Scientist: Which surface of the target, acylphosphatase, does this nanobody cover?

Target sequence: MTTNNNGQAEERRAKTVRVLIKGRIQGVFYRNWTVENARELGMNGWVRNRRDGSVEALFSGDTQLVDRMVEKCRCGPNGASVTGVQVHPSSETAGDGFQKKPTL

Starting nanobody: QVQLVESGGGLVQAGGSLRLSCAASGFTVSDYIMAWFRRAPGKEREFVAAIIGKKGITYYTDSVKGRFTISRDHAKNTVSLQMNSLRPEDTAVYYCARHKTISFSRSTSAIAYWGQGTRVTVSA

Structure prediction before any mutation:
């Protein structure tokens, strides 16, 4: 256990991932659904559409809750047909809160 | 003014139950992430349980899963911790806590306000 260095213990229990979601997922409110669900799990980060039809997100928070969010992304909202979810560790610093970003 | 007042602590035999309550004033508990932490003798405060978001998603440290239940009561503006199957290692001062932001973390650095604590002693 690290002595009184809560930052190190916090980082071991927290993570940030970049997620790429593929399928028939744009035009079915996937980004709004993502914002709603990520906020309910207390996460920081963002979600955006990509011009290639995929959805990209950054999820930062408690390791177990990040994993739960990623599992929710595999299903998505009604009308979504998710065919793939790629998850990559990220060192990107998330801001406070969770919001949509412009399409890239 | 934000205040958090815990109650319900006491002495209980192992295997017993206690229900802690946290009365909140100055804010609405359902608008914030609310949590319980505990400090065992000689130890630092550690995360126990949280209730997150409008839907009230609950999260627990592994050692208390299945035994403790966090809940909130909108009408009374309280947060509670039902503690069942208590063990001597659950002996601690229990603190109600309100997070700084809508972002959840187990770290004490994420906490804006603490209650005064309520003592729980579990005898063998």
């Amino acid at each position: 256990m690290t002595t009184n260095n809560n930052g190190q213990a916090e980082e071991r229990r927290a993570k940030t991932v970049r997620v790429l979601i593929k399928g028939r997922i744009q035009g079915v409110f996937y980004r709004n659904w993502t914002v709603e669900n990520a906020r309910e799990l207390g996460m920081n980060g963002w979600v955006r559409n990509r011009r290639d039809g995929s959805v990209e997100a950054l999820f930062s928070g408690d390791t177990q809750l990040v994993d739960r969010m990623v599992e929710k992304c595999r299903c998505g909202p009604n009308g979504a047909s998710v065919t793939g979810v790629q998850v990559h560790p990220s060192s990107e610093t998330a801001g406070d809160g969770f919001q949509k970003k412009p399409t890239l | 003014q934000v205040q958090l007042v815990e109650s319900g602590g006491g002495l209980v035999q192992a295997g017993g139950s206690l229900r802690l309550s946290c009365a909140a004033s100055g804010f609405t508990v359902s608008d914030y992430i609310m949590a319980w932490f505990r400090r065992a003798p000689g130890k630092e405060r550690e995360f126990v349980a949280a209730i997150i978001g409008k839907k009230g998603i609950t999260y627990y440290t592994d050692s208390v899963k299945g035994r403790f239940t966090i809940s909130r009561d909108h009408a009374k503006n309280t947060v509670s911790l039902q503690m069942n199957s208590l063990r001597p290692e659950d002996t601690a001062v229990y603190y109600c806590a309100r997070h700084k932001t809508i972002s959840f973390s187990r770290s004490t650095s994420a906490i804006a306000y603490w209650g005064q604590g309520t003592r729980v002693t579990v005898s063998a």

Colleague: A patch of helices, strands and loops. Every structure and outcome here comes from a prediction model, with no laboratory measurement. Numbering runs sequentially along each chain.

In the binder's CDR2, Ile52 rests against target Leu41, Lys54 and Lys55 make backbone hydrogen bonds to target Glu40, and Tyr59 reaches target Asp62, Gln64 and Leu65. CDR3 covers target Arg13, Gly42, Asn44, Asp62, Leu65 and Gly97. This design is our first baseline.

Scientist: Do the binder mutations Y59R, S105D and R106K compromise binding?

Colleague: Yes, severely, in the prediction. Tyr59 hydrogen-bonds to target Asp62 and Gln64, Arg106 forms a salt bridge with that aspartate, and Ser105 has no lasting partner. The mutant has no reliable pose, perhaps because two partners of target Asp62 change together.

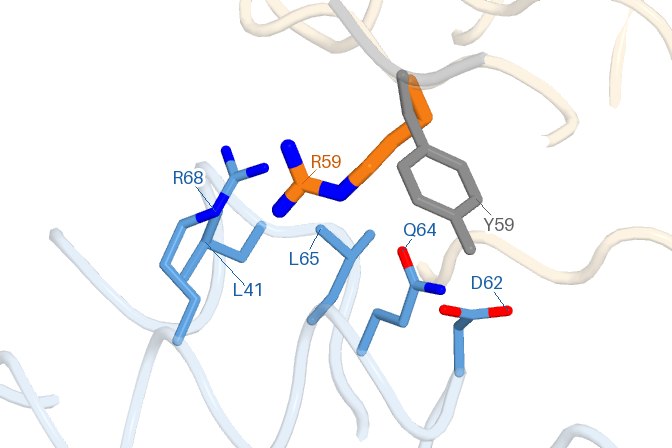
Y59R overlaid on the baseline pose, old side chain gray and new orange, with target Asp62, Gln64 and Leu65 in blue. Dashes in these pictures mark polar contacts in a single prediction; the description keeps to bonds found in a majority of the models.

Scientist: If we make S103T, F104L and S107R, do we lose affinity?

Colleague: Yes, predicted affinity falls sharply. Ser103 hydrogen-bonds to target Asn44, Phe104 lies against target Asp62 and Leu65, and Ser107 grazes target Glu10. Leucine may not replace the ring's broad surface, but the new contacts are uncertain.

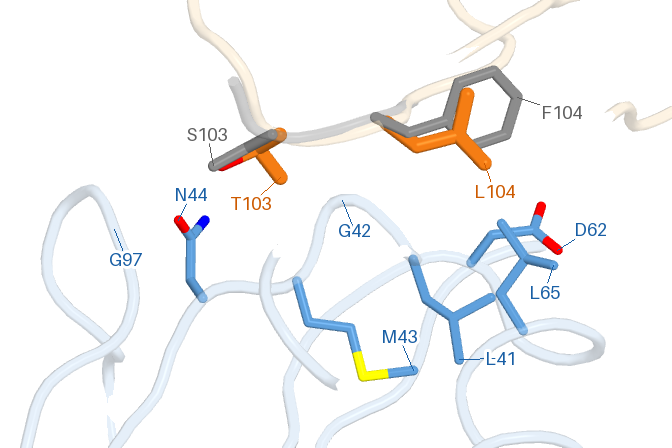
S103T and F104L overlaid near target Asn44, Asp62 and Leu65.

Scientist: Do K55G, S103T and S107E make the binder stickier?

Colleague: No, it is modelled as far less sticky, with no dependable placement. Glycine removes the Lys55 side chain that lies along target Glu40, and may loosen CDR2, though the three mutations cannot be separated.

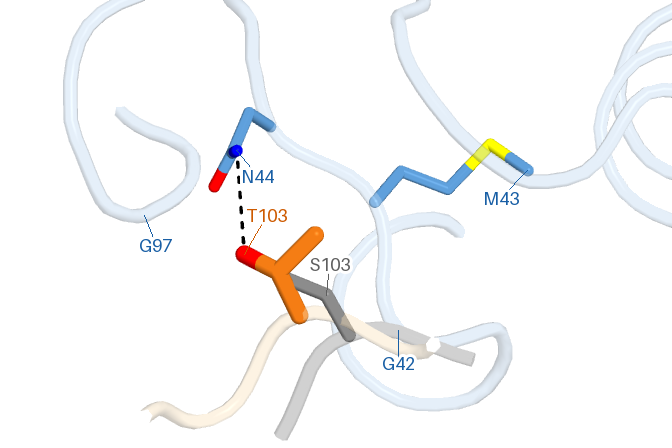
S103T beside target Gly42 and Asn44.

Scientist: Does combining G53F, F104W and R106H compromise binding?

Colleague: Yes, predicted binding is much weaker. Gly53 skims target Glu40, and Phe104 shares a backbone hydrogen bond with target Gly42. Larger rings might crowd both spots, while histidine is unlikely to keep the salt bridge to target Asp62. No clear pose confirms this.

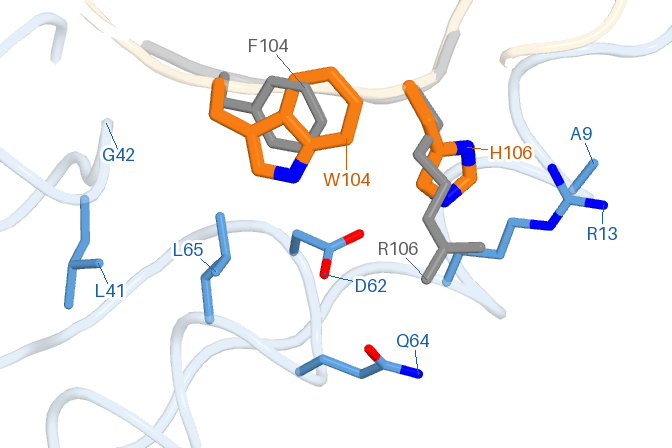
F104W and R106H overlaid near target Arg13, Gly42 and Asp62.

Scientist: With G53N, F104N and S105N, do we lose affinity?

Colleague: Yes, computed affinity drops steeply, and the pose is unresolved. Of these positions, only Phe104 makes substantial contact. A small polar amide probably cannot replace its ring against the hydrophobic target Leu65.

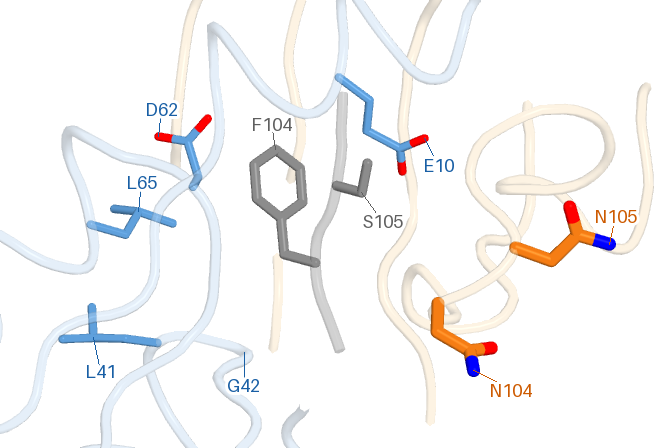
F104N and S105N overlaid near target Glu10, Asp62 and Leu65.

Scientist: Does K54N alone make it stickier?

Colleague: No, far less sticky, the model predicts, and it cannot place the mutant reliably. Lys54's backbone hydrogen bond to target Glu40 doesn't explain that. Losing positive charge near a glutamate may matter in this particular sequence.

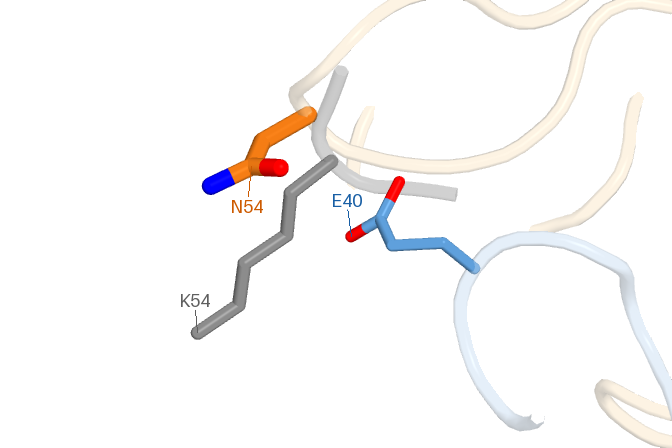
K54N overlaid near target Glu40.

Scientist: Do I52R, Y59F and S105Y compromise binding?

Colleague: Yes, heavily, by prediction, leaving no trustworthy pose. Arginine puts a charge where Ile52 meets target Leu41, and phenylalanine lacks the hydroxyl Tyr59 offers target Asp62 and Gln64. Either could hurt, as could the added bulk at binder position 105.

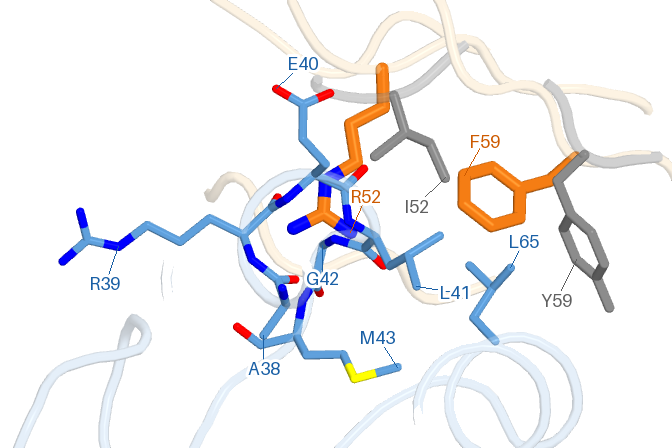
I52R and Y59F overlaid near target Leu41 and Leu65.

Scientist: If we make I102K, do we lose affinity?

Colleague: No, we gain predicted affinity. Ile102 sits against target Gly97, whereas Lys102 only brushes target Gly42, and binder Ile52 loses its packing with target Leu41. Those contacts don't explain the gain; perhaps lysine suits a partly exposed position. This mutant becomes the baseline.

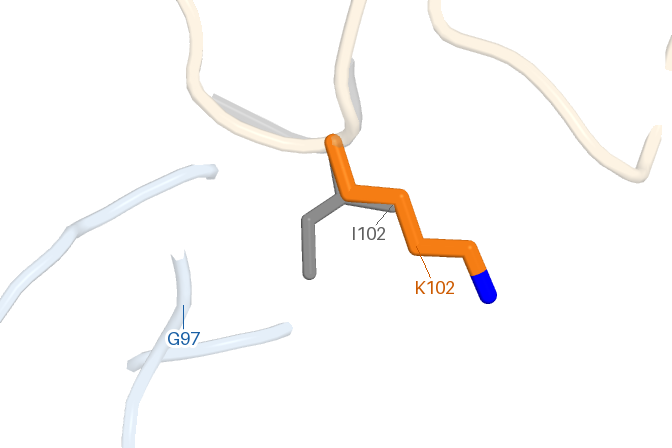
I102K beside target Gly97.

Scientist: Do K54I, F104N and S107N make that baseline stickier?

Colleague: No, it is expected to be much less sticky, and its placement is unclear. The mutations alter Lys54 beside target Glu40 and Ser107, which now rests on target Glu10. Removing the Phe104 ring from target Leu65 is again a plausible cost.

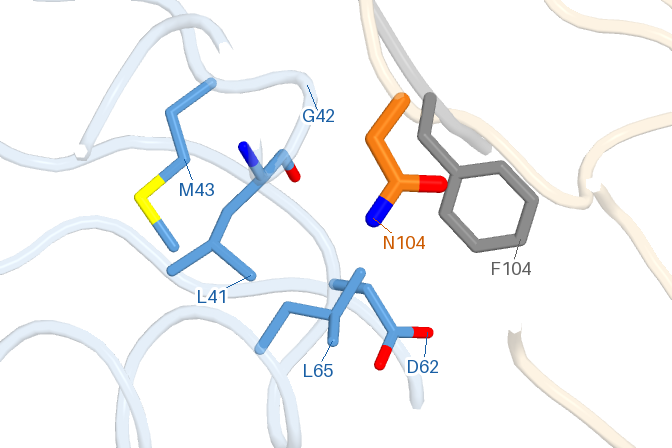
F104N overlaid near target Gly42, Asp62 and Leu65.

Scientist: Do G56S, K102P and S103T compromise binding?

Colleague: Yes, the predicted loss is large. Yet Ser56 and Pro102 keep their predecessors' glancing contacts with target Glu40 and Gly42, and Thr103 keeps the hydrogen bond to target Asn44 while adding packing. The contacts offer no explanation; replacing glycine or introducing proline may strain the loops.

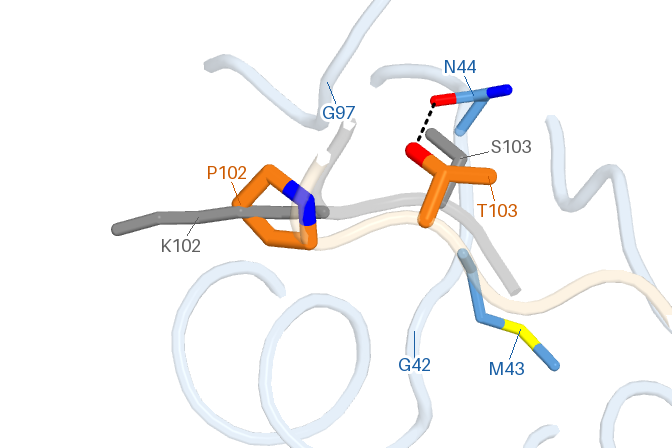
S103T and K102P beside target Gly42, Asn44 and Gly97.

Scientist: If we make T58P, S103T and T108V, does affinity fall?

Colleague: No, computed affinity rises. Thr103 again both hydrogen-bonds to and presses against target Asn44. Pro58 gains a faint contact with target Arg68, Val108 gives up one with target Glu10, and binder Ile52 returns to target Leu41. Proline might steady CDR2, but no mutation earns individual credit. All three join the baseline.

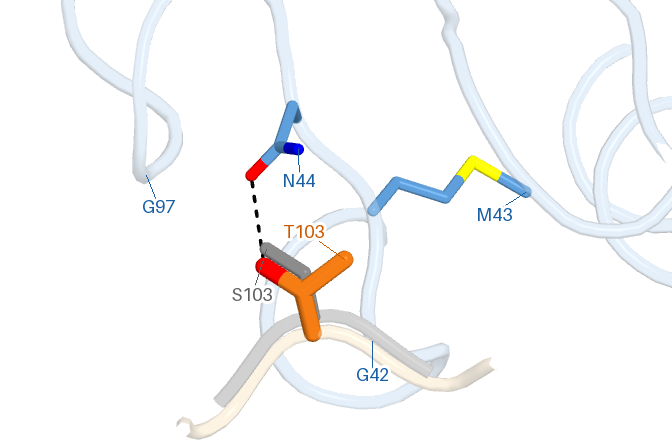
S103T beside target Met43 and Asn44.

Scientist: Do K54H, K102S and F104I make it stickier?

Colleague: No, far less sticky in the model, with no settled pose. The lysines near target Glu40 and Gly42 disappear, and branched isoleucine may fit target Asp62 and Leu65 less well than a flat ring does.

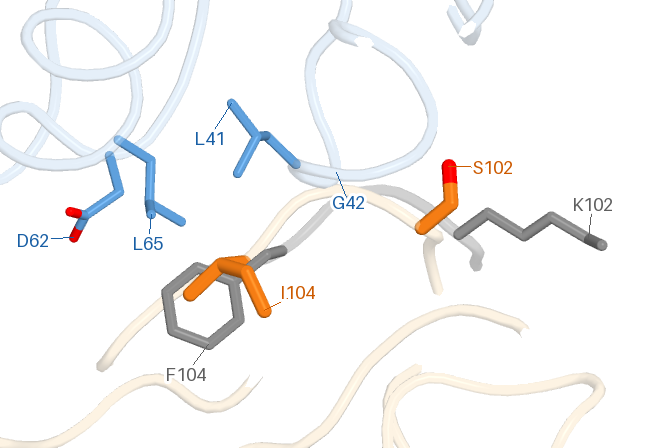
F104I and K102S overlaid near target Gly42, Asp62 and Leu65.

Scientist: Do K55R, H99L and K102G compromise binding?

Colleague: Yes, modelled binding suffers greatly, and the new contacts are unknown. Arginine keeps Lys55's charge near target Glu40 but changes its shape. His99 has no stable target partner and Lys102 hardly any, so their replacements might act through CDR3's conformation.

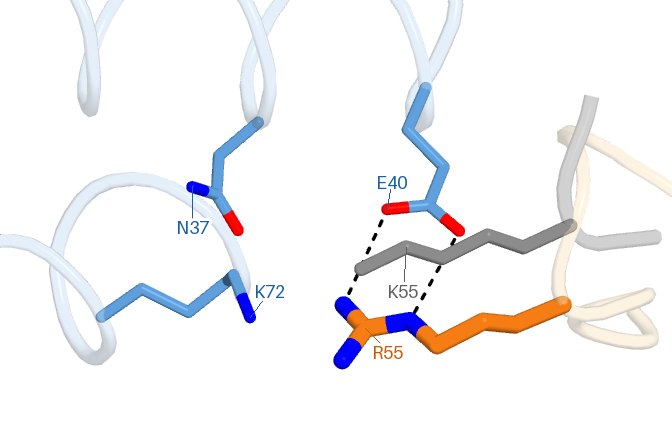
K55R beside target Asn37, Glu40 and Lys72.

Scientist: With I52V, K102H and S107N, do we lose affinity?

Colleague: Yes, expected affinity plunges, without a credible pose. Valine shortens the side chain reaching target Leu41, histidine largely removes Lys102's charge, and asparagine replaces a serine that just grazes target Glu10. Their shares of the loss are unclear.

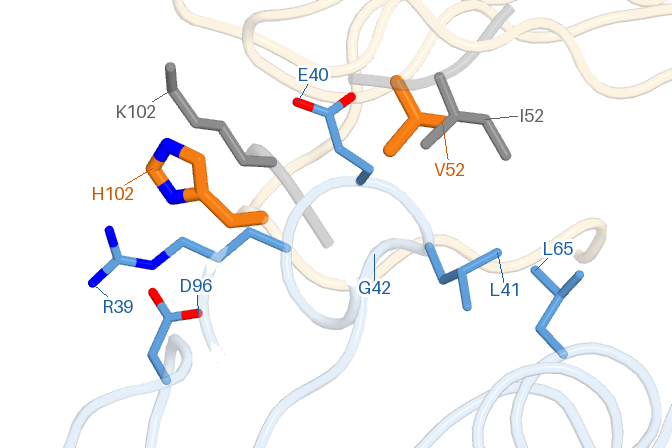
I52V and K102H beside target Leu41, Gly42 and Asp96.

Scientist: Do H99L, K102G and S107E make it stickier?

Colleague: No, the prediction is much less sticky, with an uncertain pose. These positions make little or no target contact in the baseline, so lost contacts explain little. Glycine may leave CDR3 too flexible.

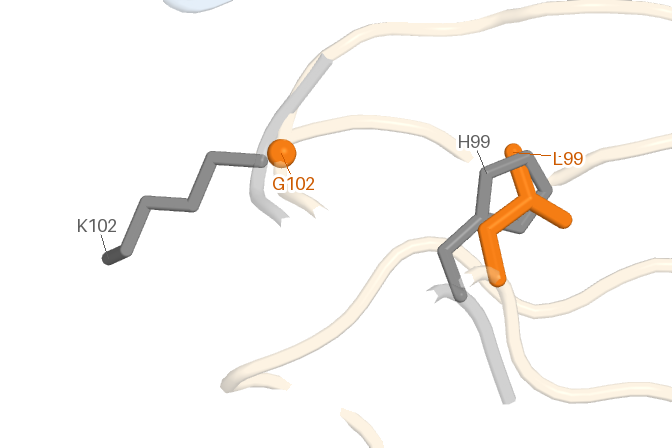
K102G and H99L, with no target residue close enough to draw.

Scientist: Does G53Q compromise binding?

Colleague: Yes, drastically, according to the model, which finds no convincing placement. Gly53 only skims target Glu40, but it adjoins the binder residues that hydrogen-bond there. A side chain may crowd the loop or disfavor its backbone shape.

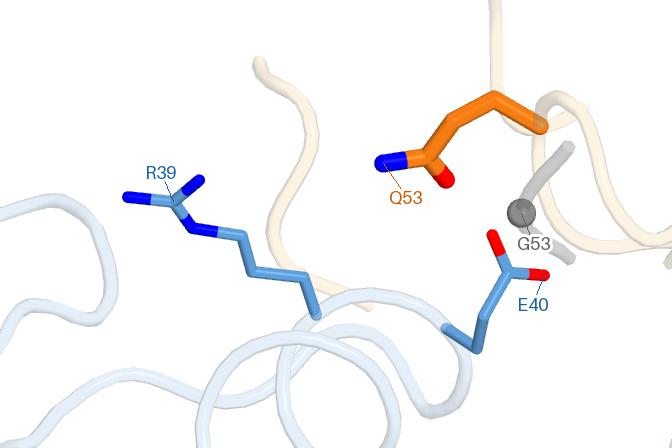
G53Q overlaid near target Arg39 and Glu40.

Scientist: If we make K54N, T103S and S107E, do we lose affinity?

Colleague: No, predicted affinity improves, and all three are kept. Asn54 preserves the backbone hydrogen bond to target Glu40. Ser103 loses threonine's packing but still bonds to target Asn44. Glu107 trades a faint contact with target Glu10 for a salt bridge with target Arg13, possibly easing that arginine's repulsion of binder Arg106. Context seems to matter, since K54N alone and the earlier S107E mutants fare much worse.

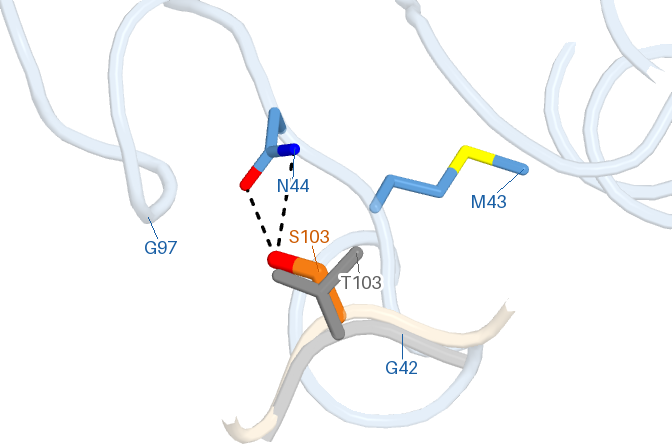
T103S beside target Gly42 and Asn44.

Scientist: Which design ranks highest overall?

Colleague: That one, carrying K54N, T58P, I102K, S107E and T108V. It is predicted to bind far better than the start, with a confidently modelled interface.

Its sequence: QVQLVESGGGLVQAGGSLRLSCAASGFTVSDYIMAWFRRAPGKEREFVAAIIGNKGIPYYTDSVKGRFTISRDHAKNTVSLQMNSLRPEDTAVYYCARHKTKSFSREVSAIAYWGQGTRVTVSA

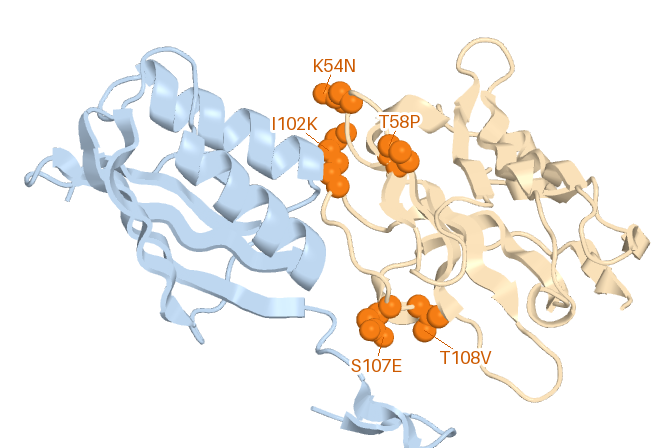
The final complex, target pale blue and binder pale orange, with side chains that differ from the start as orange spheres.

Scientist: So what does this target want from a binder?

Colleague: In CDR2, the predictions favor hydrophobic Ile52 against target Leu41, and backbone hydrogen bonds from positions 54 and 55 to target Glu40, with Lys55 and Ile57 packed alongside. Tyr59 supplies a ring for target Leu65 and a hydroxyl for target Asp62 and Gln64.

In CDR3, they favor lysine at 102, serine or threonine at 103 for target Asn44, and Phe104 against target Asp62 and Leu65. Charges pair up: binder Arg106 with target Asp62, and binder Glu107 with target Arg13.

They disfavor adding a side chain at binder Gly53, and replacing binder Ile52, Lys55, Tyr59, Phe104 or Arg106, although the evidence for those five comes only from combined mutations.